# Side-chain replacements in an antibody Fv against an Eggerthellaceae protein

How can an antibody cover exposed hydrocarbon while also satisfying the charges beside it? This site poses that problem across strands, a loop and a helical stretch, where aromatic and aliphatic side chains mix with arginines and aspartates. The target is a dinitrogenase iron-molybdenum cofactor biosynthesis domain-containing protein from Eggerthellaceae, possibly a single domain of it.

Target: MVVAVACNGLRIPALFAHATDLTFYRVDRGVIVGSRTIPLGDFPSQQRPDLVWSLGANALACRSIDVGSRAALEEKGVEVFLAQADDPASAVREYLHEAFLASDGLQEEALT

Starting Fv: VH: QVQLKQSDAELVKPGASVKISCKASGYSFIYSQYHWVKQKPEQGLDWIGYIFLALGLIKYNEKFKDKVTLTADKSSSTASMHLNSLTSEDSAVYFCKREGLFFDYWGQGTTLTVSS VL: DILMTQSHKFMSTSVGDRVSITCKASQDIGNFLAWYQQKPGRSPKVLIYSTSNRHTGVPDRFTGSGSGTDFTLTISNVQSEDLTDYFCQQYGKAPYTFGVGTKLELK

Predicted structure:
Amino acid sequence: MVVAVACNGLRIPALFAHATDLTFYRVDRGVIVGSRTIPLGDFPSQQRPDLVWSLGANALACRSIDVGSRAALEEKGVEVFLAQADDPASAVREYLHEAFLASDGLQEEALT
Amino acid sequence: QVQLKQSDAELVKPGASVKISCKASGYSFIYSQYHWVKQKPEQGLDWIGYIFLALGLIKYNEKFKDKVTLTADKSSSTASMHLNSLTSEDSAVYFCKREGLFFDYWGQGTTLTVSS
Amino acid sequence: DILMTQSHKFMSTSVGDRVSITCKASQDIGNFLAWYQQKPGRSPKVLIYSTSNRHTGVPDRFTGSGSGTDFTLTISNVQSEDLTDYFCQQYGKAPYTFGVGTKLELK
């Protein structure tokens, strides 16, 4: 799976719209196995949600996000996760931890 | 397997136009960026621009804006570069590059020779 | 335009040595720096992107480091196939300019 994070370098901006970069993390079996950062300066701001989706992200982690951008992402099936972490890799780990807890509950239901 | 195949070398006269093509195979065509790079002997590499169909984006290096037109055709999975008003300064090897999130594939290059 | 300077056009080394190739940007480009290897008559191949991320299939002896304006490609345990050309490229701000290259040759 691929998790995108709205970034200002190694920090997460207060708003998705204020990000200067997107860092995409490749995740395999709950472990980060690679990453790539894409600078946003050459992409129109109104197309940045579509950039996230077009590059194949399954989820976007950010501090907060405007309603329009969130709607655009969710319409394309990108999960929006509001992270508390201060750096991008930690935000991904936070997201994966929450997803694991949710999936553990679903797996327990399947056994019952 | 080969991800990009460029069109054959061209020998053309000054003032002519030429189209260099780059045919992609494998992954979905519109979700990759197709960059173009010029290489003259002993002068290094120049980034020309890219096309990204999924977002409808075309970006040019200002140096090439009046020389180059980038296009892409989804039905043939082909990115193309059209160069106009050729001069000897346009003689070079031209590369296309297919860039995805976690991959970077280069075509084999197309040699353009502009000679009177 | 952001000027990318590779201060040494040529560098001499021996098989088994450690060599470092430098690249300097005329302004801060964050970590948006790639390194390419190019053999004569061939297309470039990416070695490193995002300053230090090794592309799939690139041997561990290639490492990238730096930030801001100063970047280094280090080749440990140089092999005979490594004696070729290396280019840096910034992709933080268009146009995505390249360094002029450094040719690594046998001492």
């Amino acid at each position: 799976m691929v998790v995108a994070v709205a970034c200002n370098g190694l920090r997460i901006p207060a708003l998705f719209a204020h990000a200067t970069d997107l860092t995409f993390y490749r995740v395999d079996r709950g472990v980060i196995v690679g990453s790539r950062t894409i600078p946003l300066g050459d992409f129109p701001s109104q197309q940045r949600p579509d950039l996230v989706w077009s590059l194949g992200a399954n989820a976007l982690a950010c501090r907060s996000i405007d309603v329009g951008s969130r709607a655009a992402l969710e319409e394309k099936g990108v999960e929006v996760f509001l992270a508390q972490a201060d750096d991008p890799a930690s935000a991904v780990r936070e997201y994966l931890h929450e997803a694991f807890l949710a999936s553990d509950g679903l797996q327990e239901e399947a056994l019952t | 397997q080969v991800q990009l195949k460029q069109s054959d070398a061209e020998l053309v006269k000054p003032g002519a136009s030429v189209k260099i093509s780059c045919k992609a195979s494998g992954y979905s065509f519109i979700y990759s960026q197709y960059h173009w790079v010029k290489q003259k002997p002993e002068q290094g590499l120049d980034w020309i621009g890219y096309i990204f169909l999924a977002l409808g984006l075309i970006k040019y290096n200002e140096k090439f804006k009046d020389k180059v037109t980038l296009t892409a055709d989804k039905s043939s999975s082909t990115a193309s570069m059209h160069l106009n008003s050729l001069t000897s300064e346009d003689s070079a090897v031209y590369f296309c590059k297919r860039e995805g999130l976690f991959f970077d594939y280069w075509g084999q290059g197309t040699t353009l020779t502009v000679s009177s | 335009d952001i000027l990318m300077t590779q201060s040494h056009k040529f560098m001499s080394t021996s098989v088994g040595d450690r060599v470092s190739i430098t690249c300097k940007a005329s302004q801060d480009i964050g970590n948006f720096l790639a390194w390419y290897q190019q053999k004569p008559g061939r297309s470039p191949k990416v070695l490193i992107y995002s300053t230090s991320n090794r592309h799939t299939g690139v041997p561990d002896r290639f490492t990238g480091s730096g930030s801001g304006t100063d970047f280094t490609l280090t080749i440990s345990n140089v092999q005979s196939e490594d004696l070729t050309d290396y280019f840096c490229q910034q992709y933080g701000k268009a146009p995505y300019t390249f360094g002029v290259g450094t040719k690594l040759e046998l001492k």

All structures are predicted, and every binding outcome is computed from them rather than measured. H: and L: mark the binder's heavy and light chains, each numbered sequentially, and unprefixed residues belong to the target. Each mutant is built on and compared with the working design, the best sequence so far.

## H:p.Phe52Leu, H:p.Leu55Asn and H:p.Phe102Leu

H:Phe52 and H:Leu55, in CDR-H2, both touch Phe43 and Leu51; H:Leu55 also meets Asp50 and makes a backbone hydrogen bond with Gln47. In CDR-H3, H:Phe102 covers Val2, Phe24, Arg26, Ser35 and Arg36.

The sequence containing these replacements is predicted to bind much more loosely. It has no reliable pose, so new contacts cannot be assigned. Shedding hydrophobic surface from two loops at once may explain the loss.

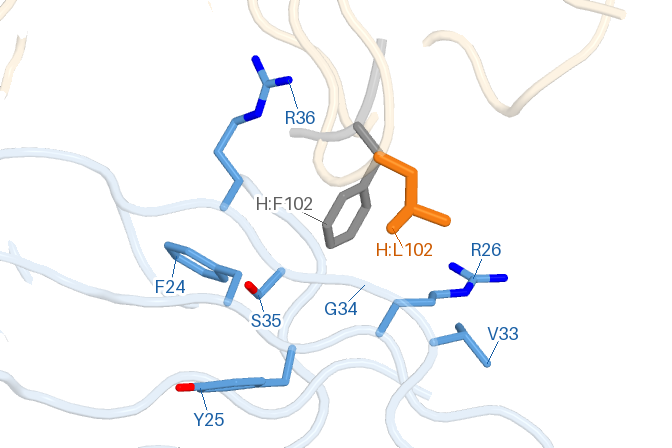
H:p.Phe102Leu near Phe24, Arg26, Ser35 and Arg36, with the old side chain gray, the new one orange and target residues blue. The close-ups each come from a single predicted structure, whose polar contacts are dashed; a bond that most other predictions lack is treated as absent in the text.

## H:p.Leu55Phe, H:p.Leu101Phe and H:p.Phe102Leu

H:Leu101 rests against Phe24, Ile38 and Leu55, with a backbone hydrogen bond to Arg36. Its neighbor H:Phe102 covers the strands, while H:Leu55 lies by Asp50 and Leu51.

The predicted outcome is a large loss of binding. Again the placement is uncertain. All the new residues are hydrophobic, which suggests that shape matters too, though no single replacement can be blamed.

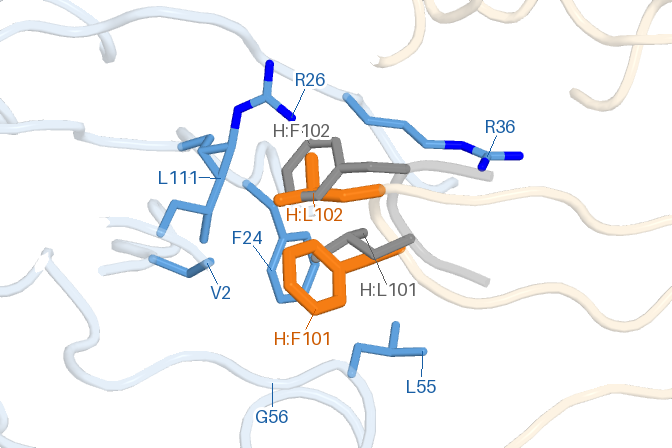
H:p.Leu101Phe and H:p.Phe102Leu beside Val2, Phe24, Arg36 and Leu55.

## H:p.Phe52Thr and L:p.Asn53Tyr

H:Phe52 contacts Phe43 and Leu51, and L:Asn53, in CDR-L2, hydrogen-bonds to the backbone of Ser35.

Modelled engagement of the target wanes sharply, with no trustworthy arrangement of the complex. Threonine may cover too little nonpolar surface, or tyrosine may be too long to reproduce the asparagine's bond.

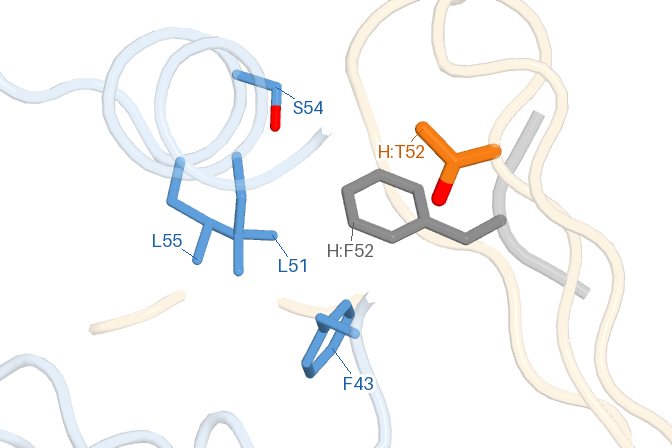
H:p.Phe52Thr with Phe43, Leu51, Ser54 and Leu55.

## H:p.Leu57Tyr and L:p.Tyr49Pro

H:Leu57, in CDR-H2, leans on Phe43 and Pro44. The framework residue L:Tyr49 lies against Arg36.

Following these replacements, the target is expected to be bound about as well as by the working design, which stays. H:Tyr57 meets Phe43 and Gln47, L:Pro49 makes no lasting contact, and H:Leu55 loses its backbone bond to Gln47. Either these contacts matter little or the effects cancel.

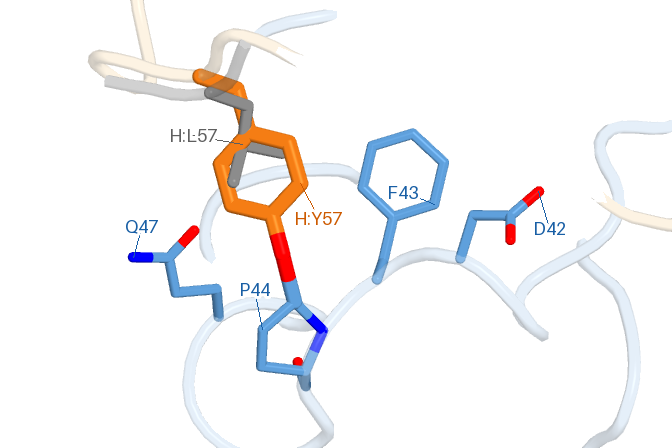
H:p.Leu57Tyr near Phe43, Pro44 and Gln47.

## H:p.Ser32Val, L:p.Lys93Gln and L:p.Ala94Leu

H:Ser32, in CDR-H1, has no regular target contact. In CDR-L3, L:Lys93 grazes Asp42 and L:Ala94 hydrogen-bonds to it through the backbone.

What this mutant produces is much weaker predicted binding. H:Val32 and L:Gln93 stay clear of the target, while L:Leu94 presses on Asp42 without the hydrogen bond. The H:Lys59 salt bridge to Asp42 also disappears. Crowding a carboxylate with hydrocarbon while removing its polar partners plausibly outweighs new contacts at Tyr25 and Ser35.

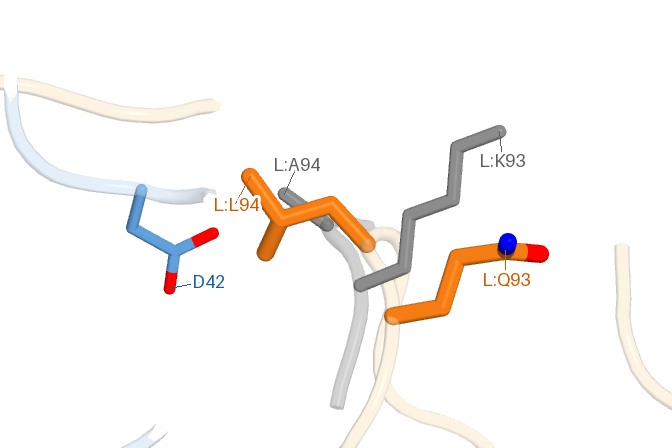
L:p.Ala94Leu and L:p.Lys93Gln beside Asp42.

## H:p.Phe102Ser and L:p.Phe32His

H:Phe102 covers the strand patch around Phe24. L:Phe32, in CDR-L1, spans Asp21, Thr37, Ile38 and Pro39.

The sequence containing both replacements binds far more loosely in the prediction, and no dependable pose emerges. Both new side chains are smaller and more polar, so lost nonpolar coverage is a likely cause.

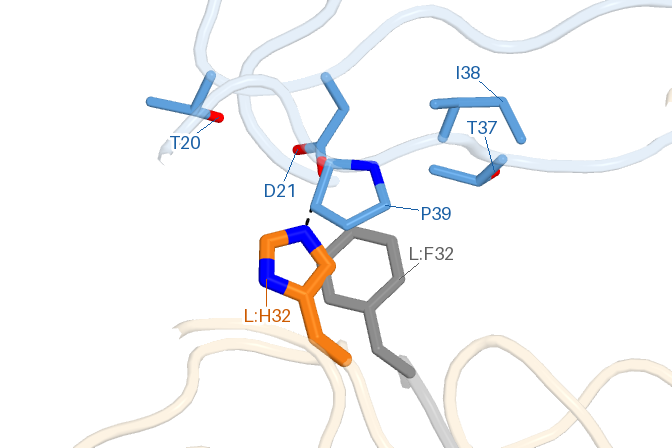
L:p.Phe32His near Asp21, Thr37, Ile38 and Pro39.

## H:p.Tyr31Phe and L:p.Ala94Ser

H:Tyr31, in CDR-H1, sits against the helical residues Trp53 and Ser54. L:Ala94 makes its backbone bond to Asp42.

The computed outcome is a gain in binding, and both replacements enter the working design. H:Phe31 keeps the same partners, L:Ser94 only brushes Asp42, and H:Phe102 loses contact with Arg36. These contacts do not explain the gain, although dropping a hydroxyl could make the ring cheaper to bury.

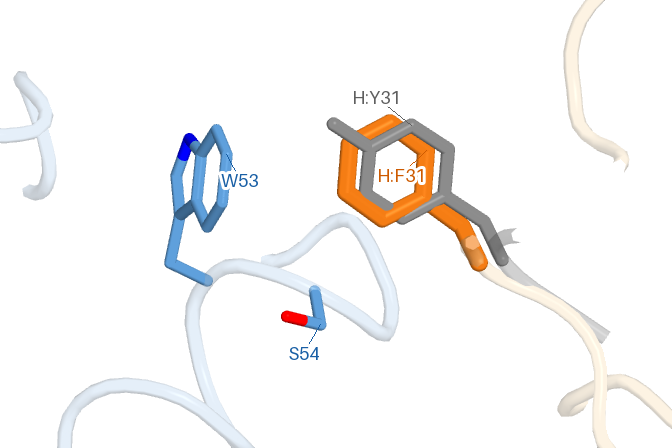
H:p.Tyr31Phe against Trp53 and Ser54.

## H:p.Leu57Phe

In the updated working design, H:Leu57 touches Phe43 and Gln47.

Predicted engagement by this variant wanes, so leucine stays. The ring reaches the same residues, while H:Leu55 loses its backbone bond to Gln47. In this background, the extra bulk apparently disturbs the loop without finding a new partner.

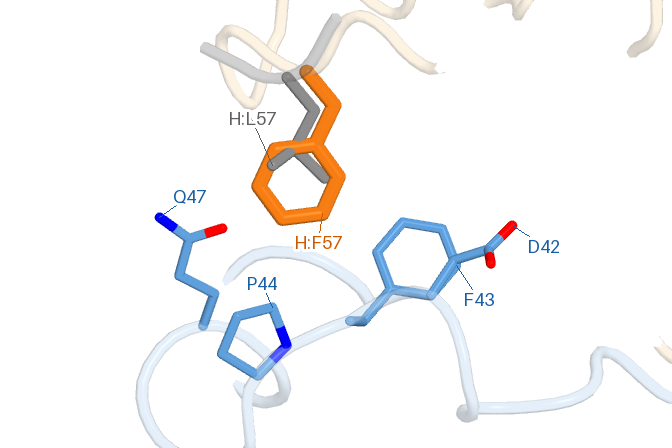
H:p.Leu57Phe beside Asp42, Phe43, Pro44 and Gln47.

## H:p.Phe103Met and L:p.Tyr49Phe

H:Phe103, in CDR-H3, skims Arg36, and L:Tyr49 rests more fully against it.

Following these replacements, the target should be bound about as well as before, according to the model, and neither is kept. Both new residues repeat the old contacts, and H:Asp104 gains a salt bridge to Arg36. The tyrosine hydroxyl seems dispensable, and the added ion pair brings no evident net benefit.

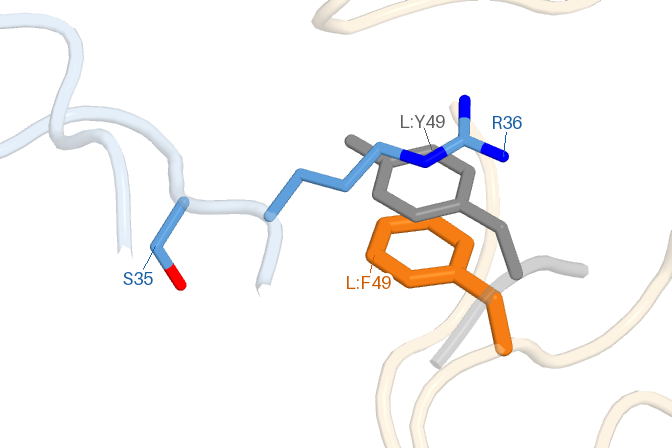
L:p.Tyr49Phe near Ser35 and Arg36.

## H:p.Phe102Trp

In the working design, H:Phe102 now contacts only Arg26 and Ser35.

What this replacement produces is tighter predicted binding, and it is carried forward. The indole extends over Val2, Phe24 and Arg36 as well. H:Leu101 gains packing against Arg36, although H:Gly100 loses its backbone bond there. The broader ring probably covers the strand surface better, consistent with the poor showing of mutants carrying leucine or serine here.

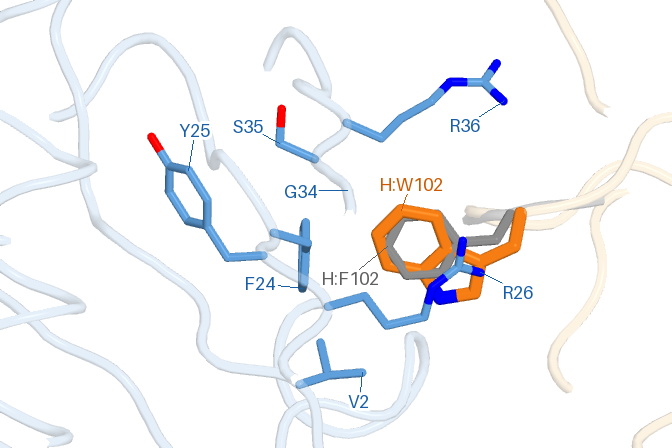
H:p.Phe102Trp with Val2, Phe24, Arg26, Ser35 and Arg36.

## H:p.Phe52Leu, H:p.Leu57Phe and H:p.Phe103Asp

H:Phe52 touches Phe43 and Leu51, H:Leu57 touches Phe43 and Gln47, and H:Phe103 has no persistent contact.

The sequence containing this set is predicted to bind more loosely. H:Leu52 only grazes Leu51, Ser54 and Leu55, H:Phe57 keeps the old partners, and H:Asp103 hardly reaches Arg36. H:Leu55 lets go of Phe43 and Gln47, and the backbone bond to Arg36 shifts from H:Leu101 to H:Gly100. Thinner coverage of Phe43 may contribute.

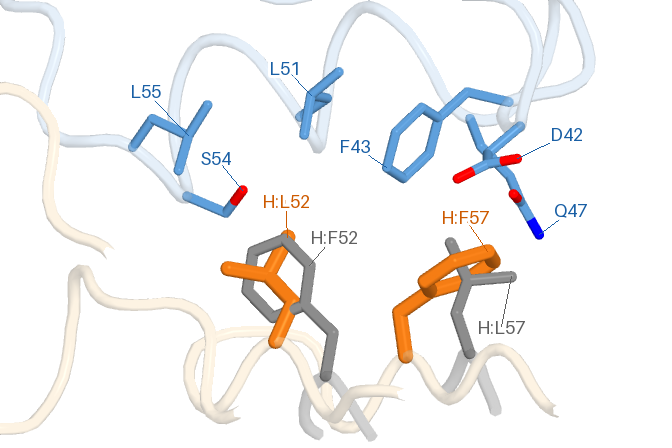
H:p.Leu57Phe and H:p.Phe52Leu near Phe43, Gln47, Leu51 and Ser54.

## H:p.Gln33Phe, H:p.Leu57Phe and L:p.Lys93Gln

H:Gln33, in CDR-H1, just reaches Phe43. H:Leu57 lies against Phe43 and Gln47, while L:Lys93 has no stable contact.

The predicted outcome is a gain in binding, and all three replacements join the working design. H:Phe33 settles against Phe43, H:Phe57 adds Pro44, and L:Gln93 stays off the target. H:Gly100 regains its bond to Arg36, while H:Leu55 loses Phe43 and its bond to Gln47. Since H:p.Leu57Phe alone was unfavorable, an aromatic cluster around Phe43 is a plausible explanation, but the contributions are not separated.

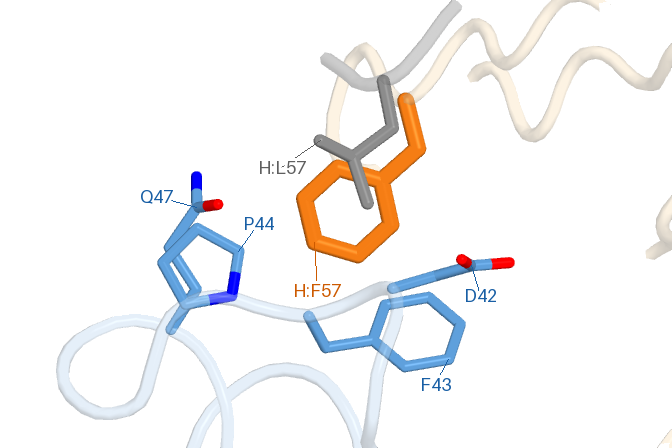
H:p.Leu57Phe with Phe43, Pro44 and Gln47.

## H:p.Leu55Ile and L:p.Tyr96His

H:Leu55 now contacts Asp50 and Leu51. L:Tyr96, in CDR-L3, hydrogen-bonds to Asp42.

Modelled engagement persists essentially unchanged, and the working design stands. H:Ile55 adds Phe43 and H:Phe52 picks up Leu51, while L:His96 makes no sustained contact. Extra packing may offset the lost bond, or that bond may count for little.

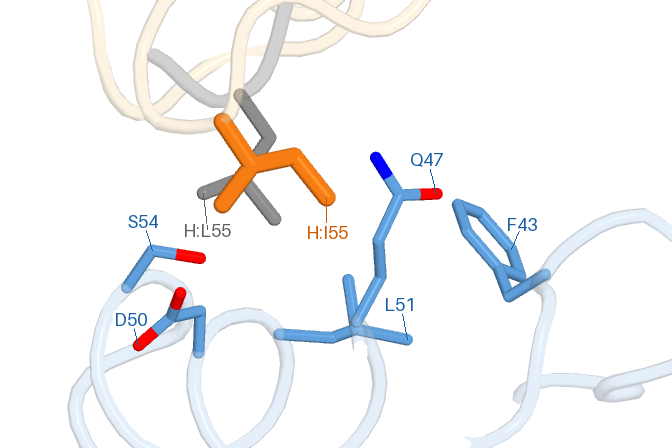
H:p.Leu55Ile beside Phe43, Asp50 and Leu51.

## H:p.Phe52Leu and L:p.Tyr96His

H:Phe52 now lies against Ser54 and Leu55, and L:Tyr96 bonds to Asp42.

Following this pair, the target is predicted to be bound about as well as by the working design, which is retained. H:Leu52 meets Phe43 and Ser54, and L:His96 again falls short of the target. H:Phe31 slides from Trp53 toward Leu55 and Gly56, H:Phe33 reaches Ile38, and H:Leu101 loses its backbone bond. Leucine at H:52 seems tolerable in this background, perhaps because neighboring rings compensate.

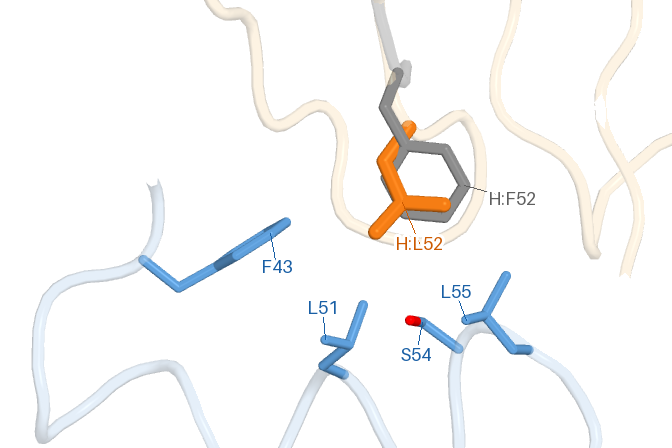
H:p.Phe52Leu near Phe43, Leu51, Ser54 and Leu55.

## H:p.Phe33Asn, L:p.Tyr91Phe and L:p.Gly92Pro

H:Phe33 contacts Phe43. In CDR-L3, L:Tyr91 rests on Pro39 and L:Gly92 brushes it.

What these replacements produce is far weaker computed binding. H:Asn33 loses the target, and L:Phe91 and L:Pro92 only skim Pro39. H:Phe57 moves from Phe43 and Gln47 to Asp42, which loses its hydrogen bond with H:Tyr50. The aromatic cluster appears to come apart, though proline could also distort CDR-L3.

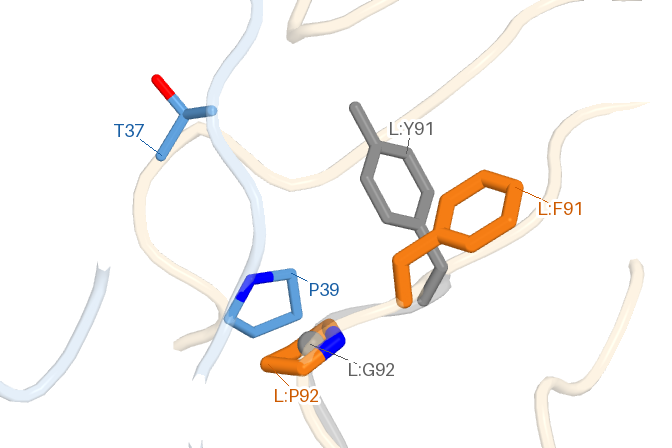
L:p.Tyr91Phe and L:p.Gly92Pro by Thr37 and Pro39.

## H:p.Tyr50Lys and H:p.Leu101Ala

H:Tyr50, in CDR-H2, hydrogen-bonds to Asp42. H:Leu101 fits among Phe24, Arg36, Ile38 and Leu55, with its backbone bonded to Arg36.

The sequence containing both replacements is expected to bind much more loosely. H:Ala101 retains only Phe24, and both it and H:Gly100 lose their backbone bonds to Arg36. Salt bridges form from H:Lys50 to Asp42 and from H:Asp104 to Arg36. They apparently cannot repay the lost packing and hydrogen bonds, and lysine may carry its own burial cost.

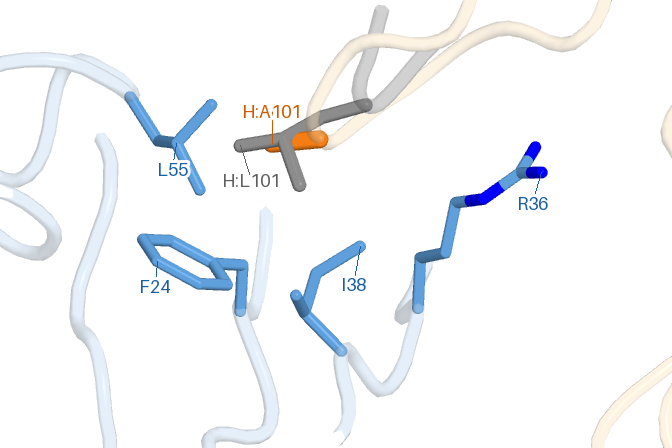
H:p.Leu101Ala among Phe24, Arg36, Ile38 and Leu55.

## H:p.Phe31Ile, H:p.Phe103Trp and L:p.Phe32Thr

H:Phe31 contacts Trp53 and Ser54, H:Phe103 grazes Arg36, and L:Phe32 covers Asp21, Thr37 and Pro39.

The predicted outcome is a loss of binding. H:Ile31 scarcely meets Ser54 and Leu55, H:Trp103 remains peripheral, and L:Thr32 keeps only Thr37. H:Asp104 gains a salt bridge to Arg36, while H:Leu101 loses its backbone bond. Branched side chains probably cover these surfaces less well than flat rings.

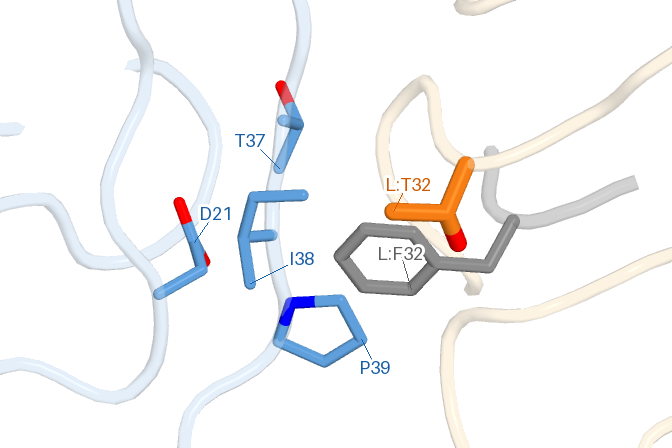
L:p.Phe32Thr near Asp21, Thr37, Ile38 and Pro39.

## The resulting design and what the target favors

The best design overall carries H:p.Tyr31Phe, H:p.Gln33Phe, H:p.Leu57Phe, H:p.Phe102Trp, L:p.Lys93Gln and L:p.Ala94Ser. It is predicted to bind far better than the starting Fv, with a confidently modelled interface.

Final Fv: VH: QVQLKQSDAELVKPGASVKISCKASGYSFIFSFYHWVKQKPEQGLDWIGYIFLALGFIKYNEKFKDKVTLTADKSSSTASMHLNSLTSEDSAVYFCKREGLWFDYWGQGTTLTVSS VL: DILMTQSHKFMSTSVGDRVSITCKASQDIGNFLAWYQQKPGRSPKVLIYSTSNRHTGVPDRFTGSGSGTDFTLTISNVQSEDLTDYFCQQYGQSPYTFGVGTKLELK

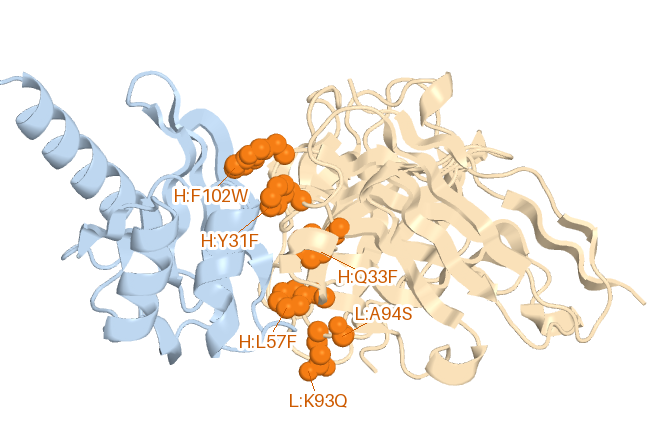
The whole final complex, with the target pale blue, the binder pale orange and side chains that differ from the start as orange spheres.

On the strands, the predictions favor a broad aromatic at H:102, where tryptophan is the only gain traced to a single replacement. They also favor leucine at H:101, reaching Phe24, Ile38 and Leu55. Arg36 is held by the H:Gly100 and H:Leu101 backbones and a salt bridge from H:Glu99, while L:Phe32 and L:Tyr91 cover Pro39.

Around Phe43, the predictions favor phenylalanines at H:33 and H:57 together. The helical surface suits a ring at H:31, a sizeable hydrophobe at H:52 and an aliphatic residue at H:55. Asp42 suits polar neighbors: H:Tyr50, L:Ser94 and L:Tyr96 hydrogen-bond to it in the final model, though the L:Tyr96 bond appears expendable.

The predictions disfavor small or polar residues at the main packing positions, hydrocarbon bulk at L:94 beside Asp42, and trading a fitted hydrophobic contact for a salt bridge. Most of these warnings come from combined replacements, so they are less certain for any one position.